# Reshaping a minibinder against a rubrerythrin family protein

The target was a rubrerythrin family protein from Oscillospiraceae.

Target sequence: MDTEQTVEQKRAIWQRVNPTLQPYPAEADAVNVCCMGVNAREDVEVIQGFIEEELADRRSYLACAGMAPNAAARQVMRRLAAEEGGHARKLMGVYYLVTGQVYCPAVSGGCEKCPGSWRELLRLRYHQESCGGLNYRRAGDETTDECLGEIFSELSKDEYRHARQVLGLLEKLIPIQ

Starting binder: MSKEDEINKEIIKKIKKILEKLKEEYKNGMSFEDVIEKLFELWNYVESKETGPNSKSFLNKVDKEMVKLWREIRKA

Modelled complex:
């Protein structure tokens, strides 16, 4: 992968696409996109879908943190929620750099539903994190923008790391025989 | 002996074999990311075979086997 785009290159892309919009919001400053070009526009709907999934994951971790059997497990849930928020913010920065628009999430104030037990929650979260990791890897393989591909690859690795953390919580519930 | 019980028994046997192979591949250099992807593929297989009134008991057995693998990987 080539080096990062300069501030001037990012500004030129921004001015060409949306000359009347505000320059970089804080979310865009958090994104290390050195080479993203017009080809990343082909992935705008994919990026939007991932943003909504990350925000849903964050809401789930926060809403269900109270199911944790102890403070240490609850802290893991809160930390995972914060990381999902970070993923969403990174993708919102990508969305801004690609479209010139600040992403407005579709999320309403709906009530999150938790599974019936801590073990069921952990199984669900393990599946969701693993699915997310695979989805990001596939998106990275499919995108024609190499910089976006590396971003998706990085997010995939983070989702797999989250799956590992959830497995660690599940391990503490299941005695070794 | 019910056919569901026989099917679940065979599925658990396959799962144990897959997990043992995965453990060896990890010892031989498979990345942690590849391990997680294989475990996700295993869960997809398990969900495709999950049927009937024994599904909760079956899933609990699968959880146990996956945690055994995880503990071995974490120690290595």
């Amino acid at each position: 992968m080539d080096t990062e785009q300069t501030v001037e290159q990012k500004r030129a892309i921004w001015q060409r696409v949306n000359p009347t919009l505000q320059p970089y919001p804080a979310e865009a400053d958090a994104v290390n996109v050195c080479c993203m070009g017009v080809n990343a526009r082909e992935d705008v709907e994919v990026i939007q879908g991932f943003i909504e999934e990350e925000l849903a994951d964050r809401r789930s971790y926060l809403a269900c943190a109270g199911m944790a059997p102890n403070a240490a497990a609850r802290q893991v849930m809160r930390r995972l929620a914060a990381e999902e928020g970070g993923h969403a913010r990174k993708l919102m920065g990508v969305y801004y750099l690609v479209t010139g628009q600040v992403y407005c999430p579709a999320v309403s104030g709906g009530c999150e539903k938790c599974p019936g037990s801590w073990r069921e929650l952990l199984r669900l979260r393990y599946h969701q994190e693993s699915c997310g990791g695979l989805n990001y890897r596939r998106a990275g393989d499919e995108t024609t923008d190499e910089c976006l591909g590396e971003i998706f690859s990085e997010l995939s690795k983070d989702e797999y790391r989250h799956a590992r953390q959830v497995l660690g919580l599940l391990e503490k519930l299941i005695p070794i025989q | 002996m019910s056919k569901e019980d026989e099917i679940n028994k065979e599925i658990i046997k396959k799962i144990k074999k897959i997990l043992e192979k995965l453990k060896e591949e990890y010892k031989n250099g498979m990345s942690f990311e590849d391990v997680i992807e294989k475990l996700f593929e295993l869960w997809n297989y398990v969900e495709s075979k999950e049927t009937g009134p024994n599904s909760k008991s079956f899933l609990n057995k699968v959880d146990k086997e996956m945690v055994k693998l995880w503990r071995e990987i974490r120690k290595a």

Nothing was measured at the bench: every structure and every effect on binding here is a computed prediction.

## Round 1: Positions 32 and 63

The first binder replacements were F to I at position 32, in helix 2, and D to E at position 63, in helix 3. F32 had rested against target R164, while D63 formed salt bridges with target R119 and R123.

With both, the binder was predicted to bind less avidly, so the starting design remained the baseline. The variant could not be placed reliably on the target, leaving the cause unclear.

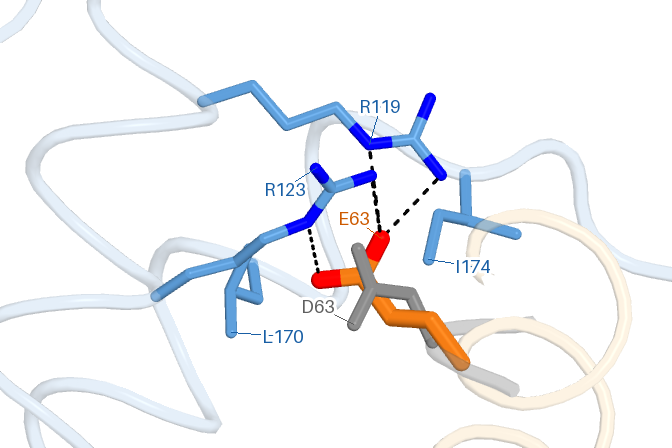
D to E at position 63, with the old side chain gray, the new one orange, and target R119, R123, L170 and I174 blue. The close-ups each come from a single predicted structure, whose polar contacts are dashed; a bond that most other predictions lack is treated as absent in the text.

## Round 2: Positions 71 and 74

Helix 3 received R to T at position 71 and R to H at position 74. Both arginines had paired with target E171, and R71 also hydrogen-bonded to the target backbone.

This binder was expected to bind less avidly than the baseline. Its placement was uncertain, but removing positive charge beside E171 was a plausible cause.

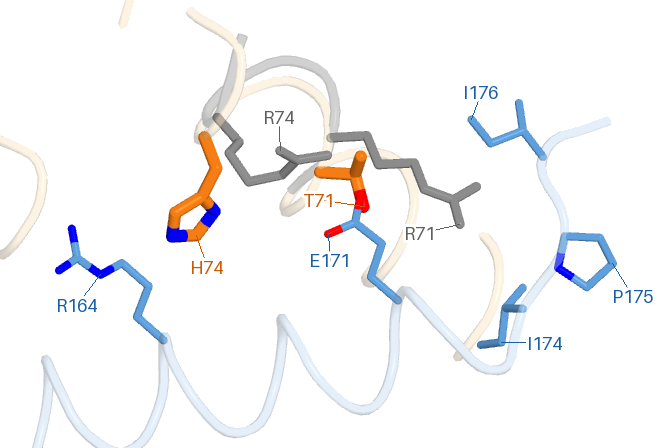
R to T at position 71 and R to H at position 74, overlaid on the earlier pose near target E171 and I174.

## Round 3: Positions 37 and 71

Next came E to W at position 37 and R to E at position 71. E37, in helix 2, had a salt bridge to target R137 and a hydrogen bond to target Y160; R71 gripped target E171.

The computed call was strongly unfavorable, and no dependable complex emerged. Charge repulsion near E171 or the tryptophan's bulk could have contributed.

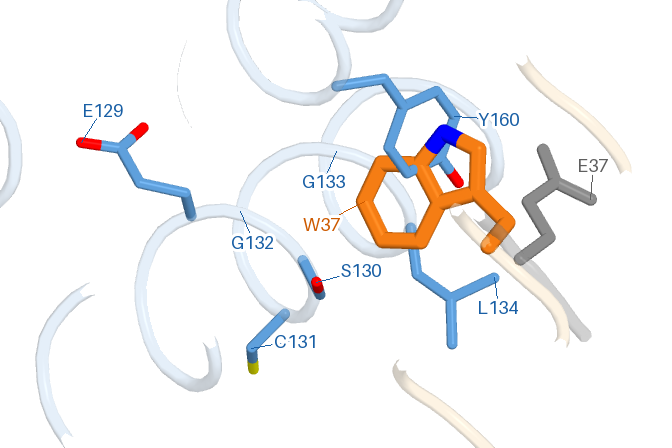
E to W at position 37, overlaid on the earlier pose near target S130, L134 and Y160.

## Round 4: Position 43

The replacement W to T at position 43 removed a large helix 2 side chain lying against target R123, Y126 and H127.

With threonine, predicted binding improved, and this became the baseline. T43 kept contact with Y126 and hydrogen-bonded to H127. This partly polar patch may suit a smaller, polar residue better than tryptophan.

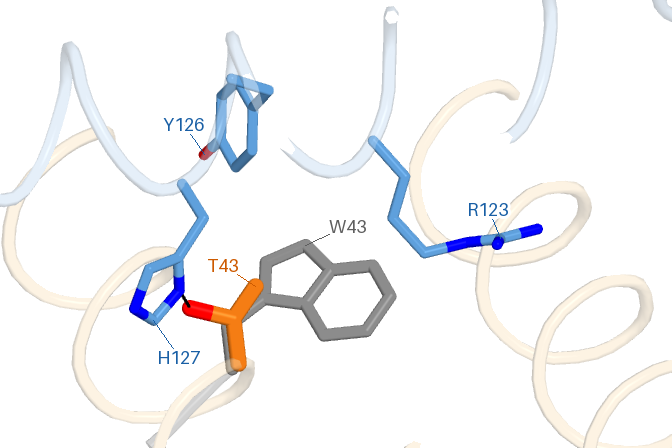
W to T at position 43, beside target R123, Y126 and H127.

## Round 5: Position 67

In helix 3, V to I at position 67 added a carbon to a side chain nestled against target L170, E171 and I174.

The variant was expected to bind more avidly than the baseline and took its place. I67 touched the same residues, while binder R74 gained packing against E171. Isoleucine probably filled this largely hydrophobic spot more snugly.

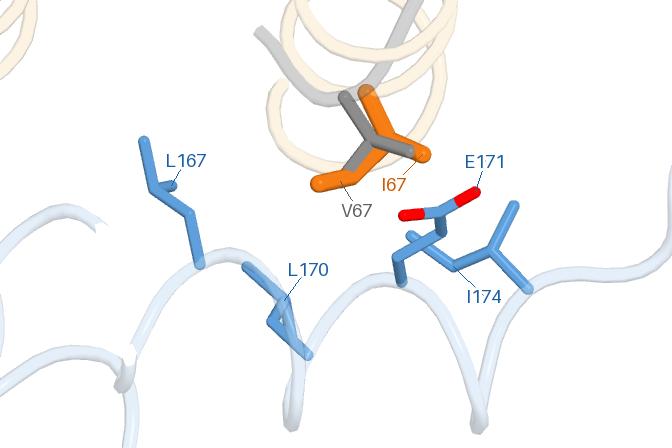
V to I at position 67, among target L167, L170, E171 and I174.

## Round 6: Positions 32 and 47

This round combined F to Y at position 32 with E to D at position 47, both in helix 2. F32 had leaned on target R164, and E47 only grazed target H127.

The predicted effect was strongly unfavorable. Y32 still met R164, but D47 had no lasting contact. Binder N60 lost its hydrogen bond to target R123, and binder W70 let go of target E171. Neither replacement could be blamed alone.

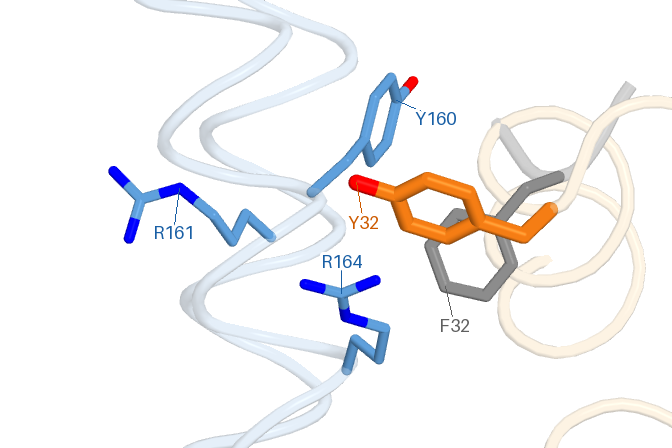
F to Y at position 32, near target Y160, R161 and R164.

## Round 7: Positions 32 and 37

Here F to E at position 32 accompanied E to N at position 37. F32 had contacted target R164, while E37 reached target L134, R137 and Y160.

With this pair, the binder was predicted to bind more avidly, and both were carried forward. E32 hardly reached R164, and N37 kept the hydrogen bond to Y160. Binder E33 took over the salt bridge to R137, and binder I36 settled against R164. That rearrangement may have outweighed the hydrogen bonds lost from binder N44 and W70.

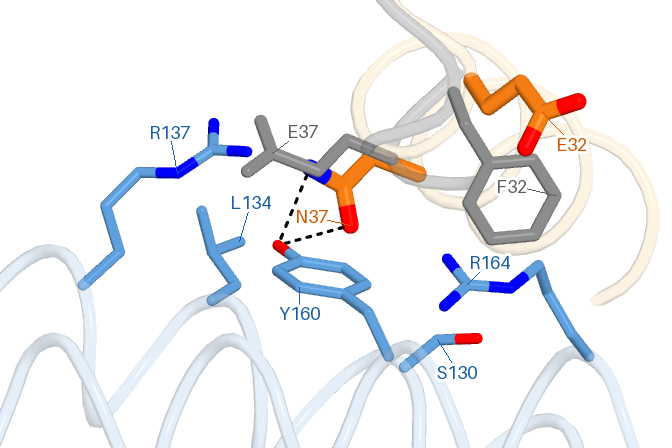
E to N at position 37 and F to E at position 32, with target R137, Y160 and R164.

## Round 8: Position 47

The replacement E to V at position 47 swapped an acid that skimmed target R123 and H127 for a branched hydrophobic residue.

Modelled binding was weaker than the baseline's. V47 made no stable contact, and binder T43 lost its hydrogen bond to H127. The contacts alone did not establish a cause; valine's poor fit in helices was one possibility.

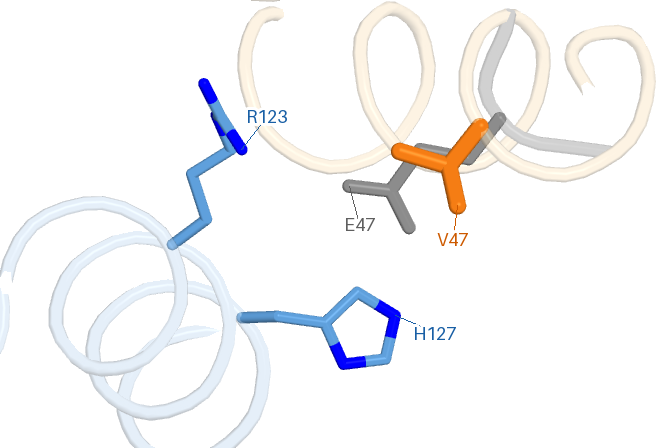
E to V at position 47, near target R123 and H127.

## Round 9: Position 33

In helix 2, E to A at position 33 shortened the residue that paired with target R137 and lay against target Y160.

The computed verdict was unfavorable. A33 still touched Y160 but could not form a salt bridge, suggesting that the charge mattered.

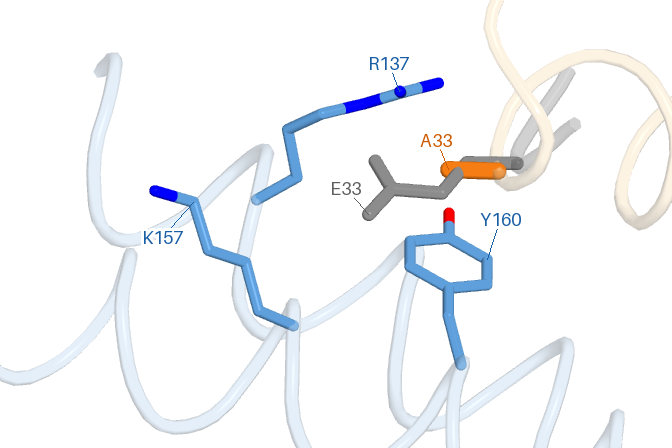
E to A at position 33, with target R137, K157 and Y160.

## Round 10: Position 59

The replacement L to F at position 59 enlarged a helix 3 residue that just brushed target R123.

With phenylalanine, the binder was predicted to bind less avidly. F59 did pack against R123, so the contacts left the decline unexplained.

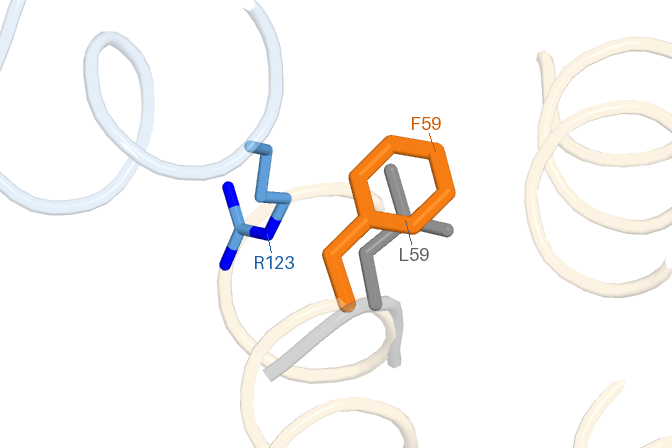
L to F at position 59, beside target R123.

## Round 11: Position 47

Next, E to R at position 47 reversed a charge at the fringe of target R123 and H127.

This binder was expected to bind about as avidly as the baseline, which stayed. R47 grazed H127, and binder N44 replaced T43 as that histidine's hydrogen-bond partner. Binder L39 and L59 gained packing on target Y126 and R123, respectively. The gains and the loss may have balanced.

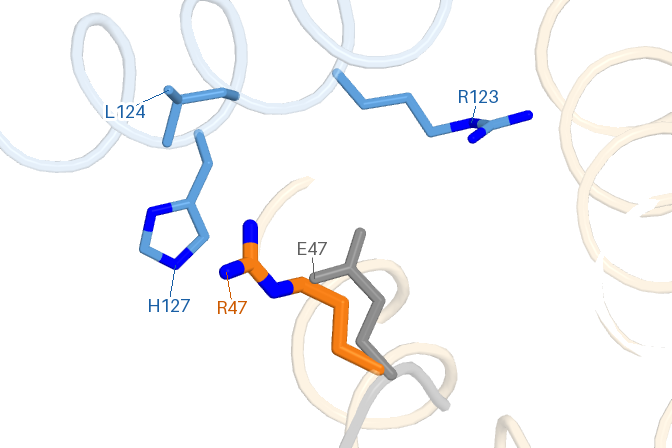
E to R at position 47, near target R123, L124 and H127.

## Round 12: Positions 43 and 74

This round paired T to H at position 43 with R to N at position 74. T43 had hydrogen-bonded to target H127, and R74 had a salt bridge to target E171.

The predicted call was neutral, and neither was kept. Both interactions vanished, while H43 met target R123 and binder D63 packed against target R119. Either the new contacts compensated or the old ones contributed little.

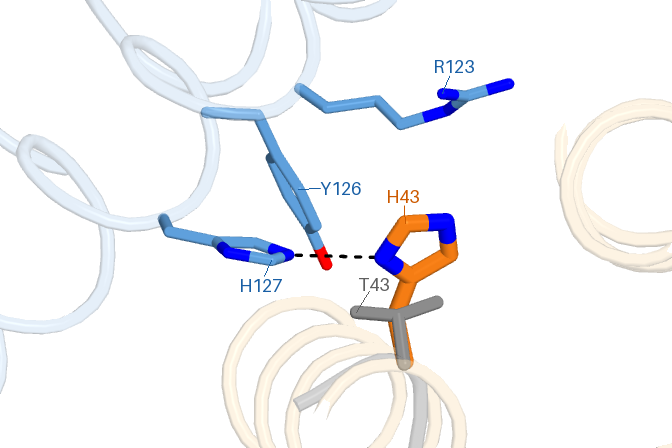
T to H at position 43, beside target R123, Y126 and H127.

## Round 13: Positions 36 and 71

The replacements were I to L at position 36 and R to L at position 71. I36, in helix 2, had contacted target Y126, Y160 and R164. R71 had paired with target E171 and hydrogen-bonded to the backbone of target E171, I174 and P175.

With both leucines, predicted binding weakened. L36 retained only Y160, and binder E33 lost its salt bridge. L71 still lay against target E171 and I176 but lacked arginine's polar interactions, a plausible cost.

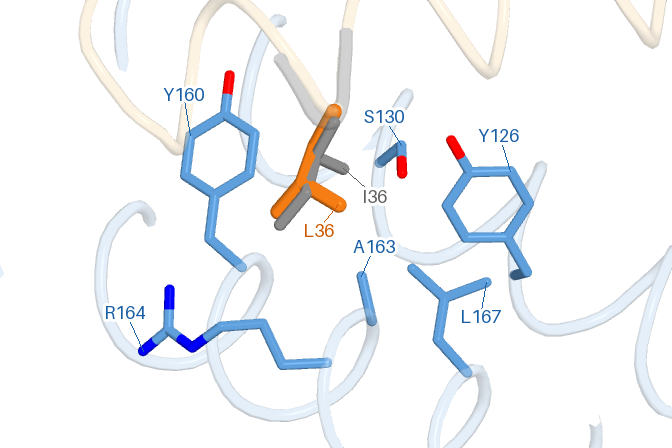
I to L at position 36, among target Y126, Y160 and R164.

## Round 14: Position 39

In helix 2, L to I at position 39 moved the branch point of a side chain that scarcely reached target Y126.

The variant was expected to bind less avidly than the baseline. I39 made firmer contact with Y126, which did not account for the result.

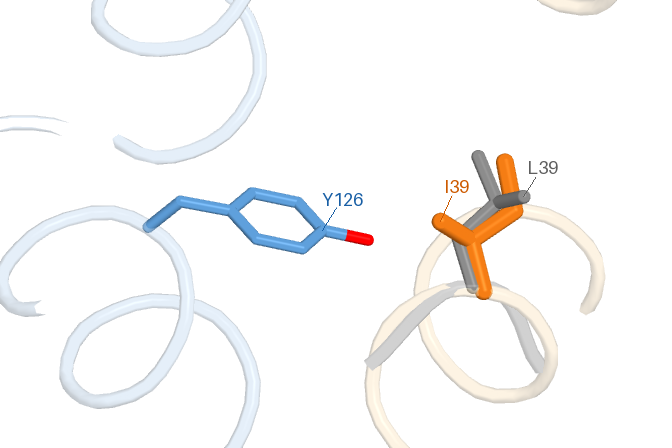
L to I at position 39, beside target Y126.

## Round 15: Position 37

The replacement N to D at position 37 put a negative charge on a residue that hydrogen-bonded to target Y160.

The computed effect was strongly unfavorable. D37 kept that bond and paired with target R137, while binder E33 lost its own bridge to R137. The neighboring acids may have competed for the arginine, consistent with E33 gaining it when E37 was replaced in round 7.

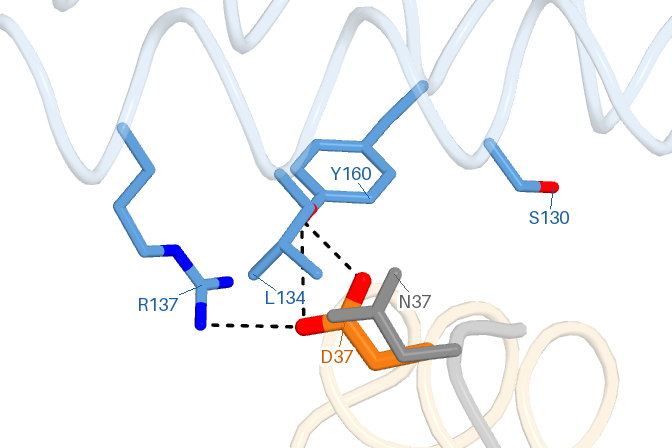
N to D at position 37, with target L134, R137 and Y160.

## Round 16: Position 67

Here I to Y at position 67 introduced an aromatic ring where isoleucine met target L170, E171 and I174.

With tyrosine, the binder was predicted to bind far less avidly. Y67 additionally reached target L167, but binder T43, N60 and R71 each lost hydrogen bonding to the target. The ring was probably too large to let the helices seat properly.

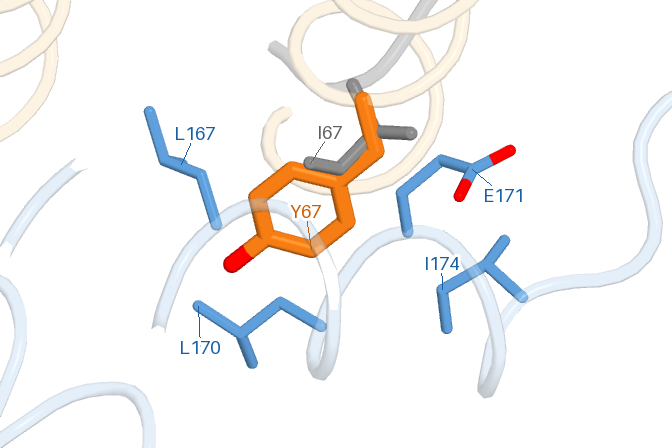
I to Y at position 67, among target L167, L170, E171 and I174.

## Round 17: Positions 40 and 53

This round joined F to A at position 40 with P to K at position 53. F40, in helix 2, had lain against target H127, S130 and C131, with a backbone hydrogen bond to target Y126. P53 sat in a loop without lasting target contact.

The variant was expected to bind more avidly and became the baseline. A40 packed against Y126 and H127, and binder N44 met H127 as T43 lost its hydrogen bond there. K53 stayed out of the interface. Alanine may have let the helix settle more comfortably, though a loop effect could not be excluded.

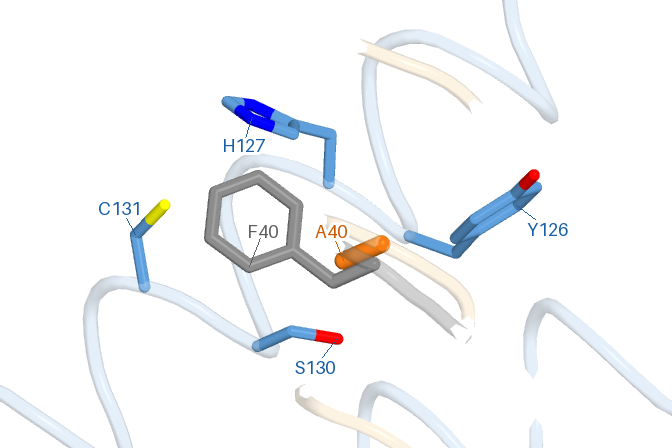
F to A at position 40, with target Y126, H127, S130 and C131.

## Round 18: Position 36

The replacement I to L at position 36 returned on its own. I36 had been resting against target S130, Y160 and R164.

The predicted call was neutral, so isoleucine stayed. L36 kept Y160 and R164 and engaged target Y126, while binder N37 hydrogen-bonded to the backbone of S130. This tolerance pointed toward position 71 as the problem in round 13, although the baseline had since changed.

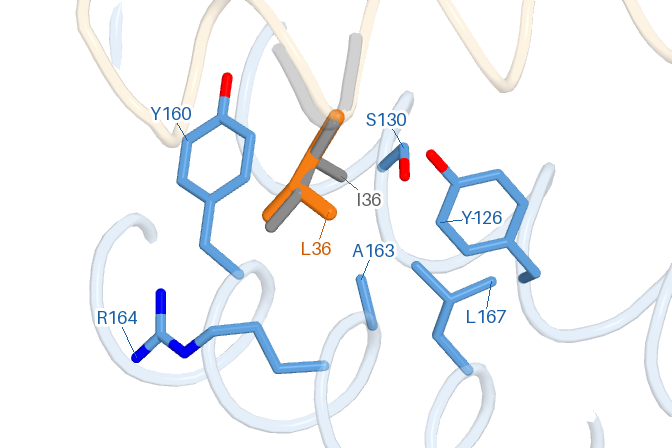
I to L at position 36, among target Y126, S130, Y160 and R164.

## The resulting design

The best design came from round 17 and was predicted to bind far better than the start. It carried F to E at position 32, E to N at position 37, F to A at position 40, W to T at position 43, P to K at position 53 and V to I at position 67.

Final binder: MSKEDEINKEIIKKIKKILEKLKEEYKNGMSEEDVINKLAELTNYVESKETGKNSKSFLNKVDKEMIKLWREIRKA

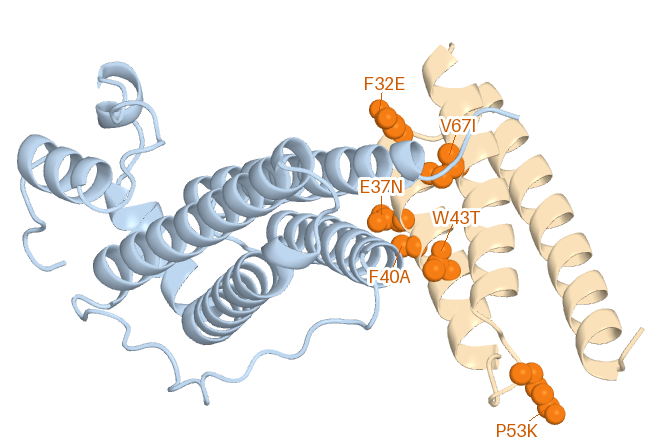
The final complex, with the target pale blue, the binder pale orange and side chains that differ from the start as orange spheres.

## What this target wants from a binder

On binder helix 2, the predictions favored an acid at position 33 for target R137, a neutral hydrogen-bonding residue at 37 for target Y160, and isoleucine or leucine at 36 against target Y160 and R164. Facing target Y126 and H127, smaller residues at 40 and 43 fared better than large aromatics, although alanine at 40 was only tested alongside a loop replacement.

On helix 3, they favored isoleucine at 67 against target L170 and I174, and arginine at 71 for target E171 and the nearby backbone. The best design also retained N60 and D63 against target R119 and R123, and W70 against target R164 and L167, though none was tested alone.

The predictions argued against an acid at 37 beside the one at 33, aromatic bulk at 59 or 67, and side chains that branch next to the backbone at 39 or 47. Several of those added contacts yet lowered predicted binding, so the favored side chain was one whose size and charge suited its neighbors.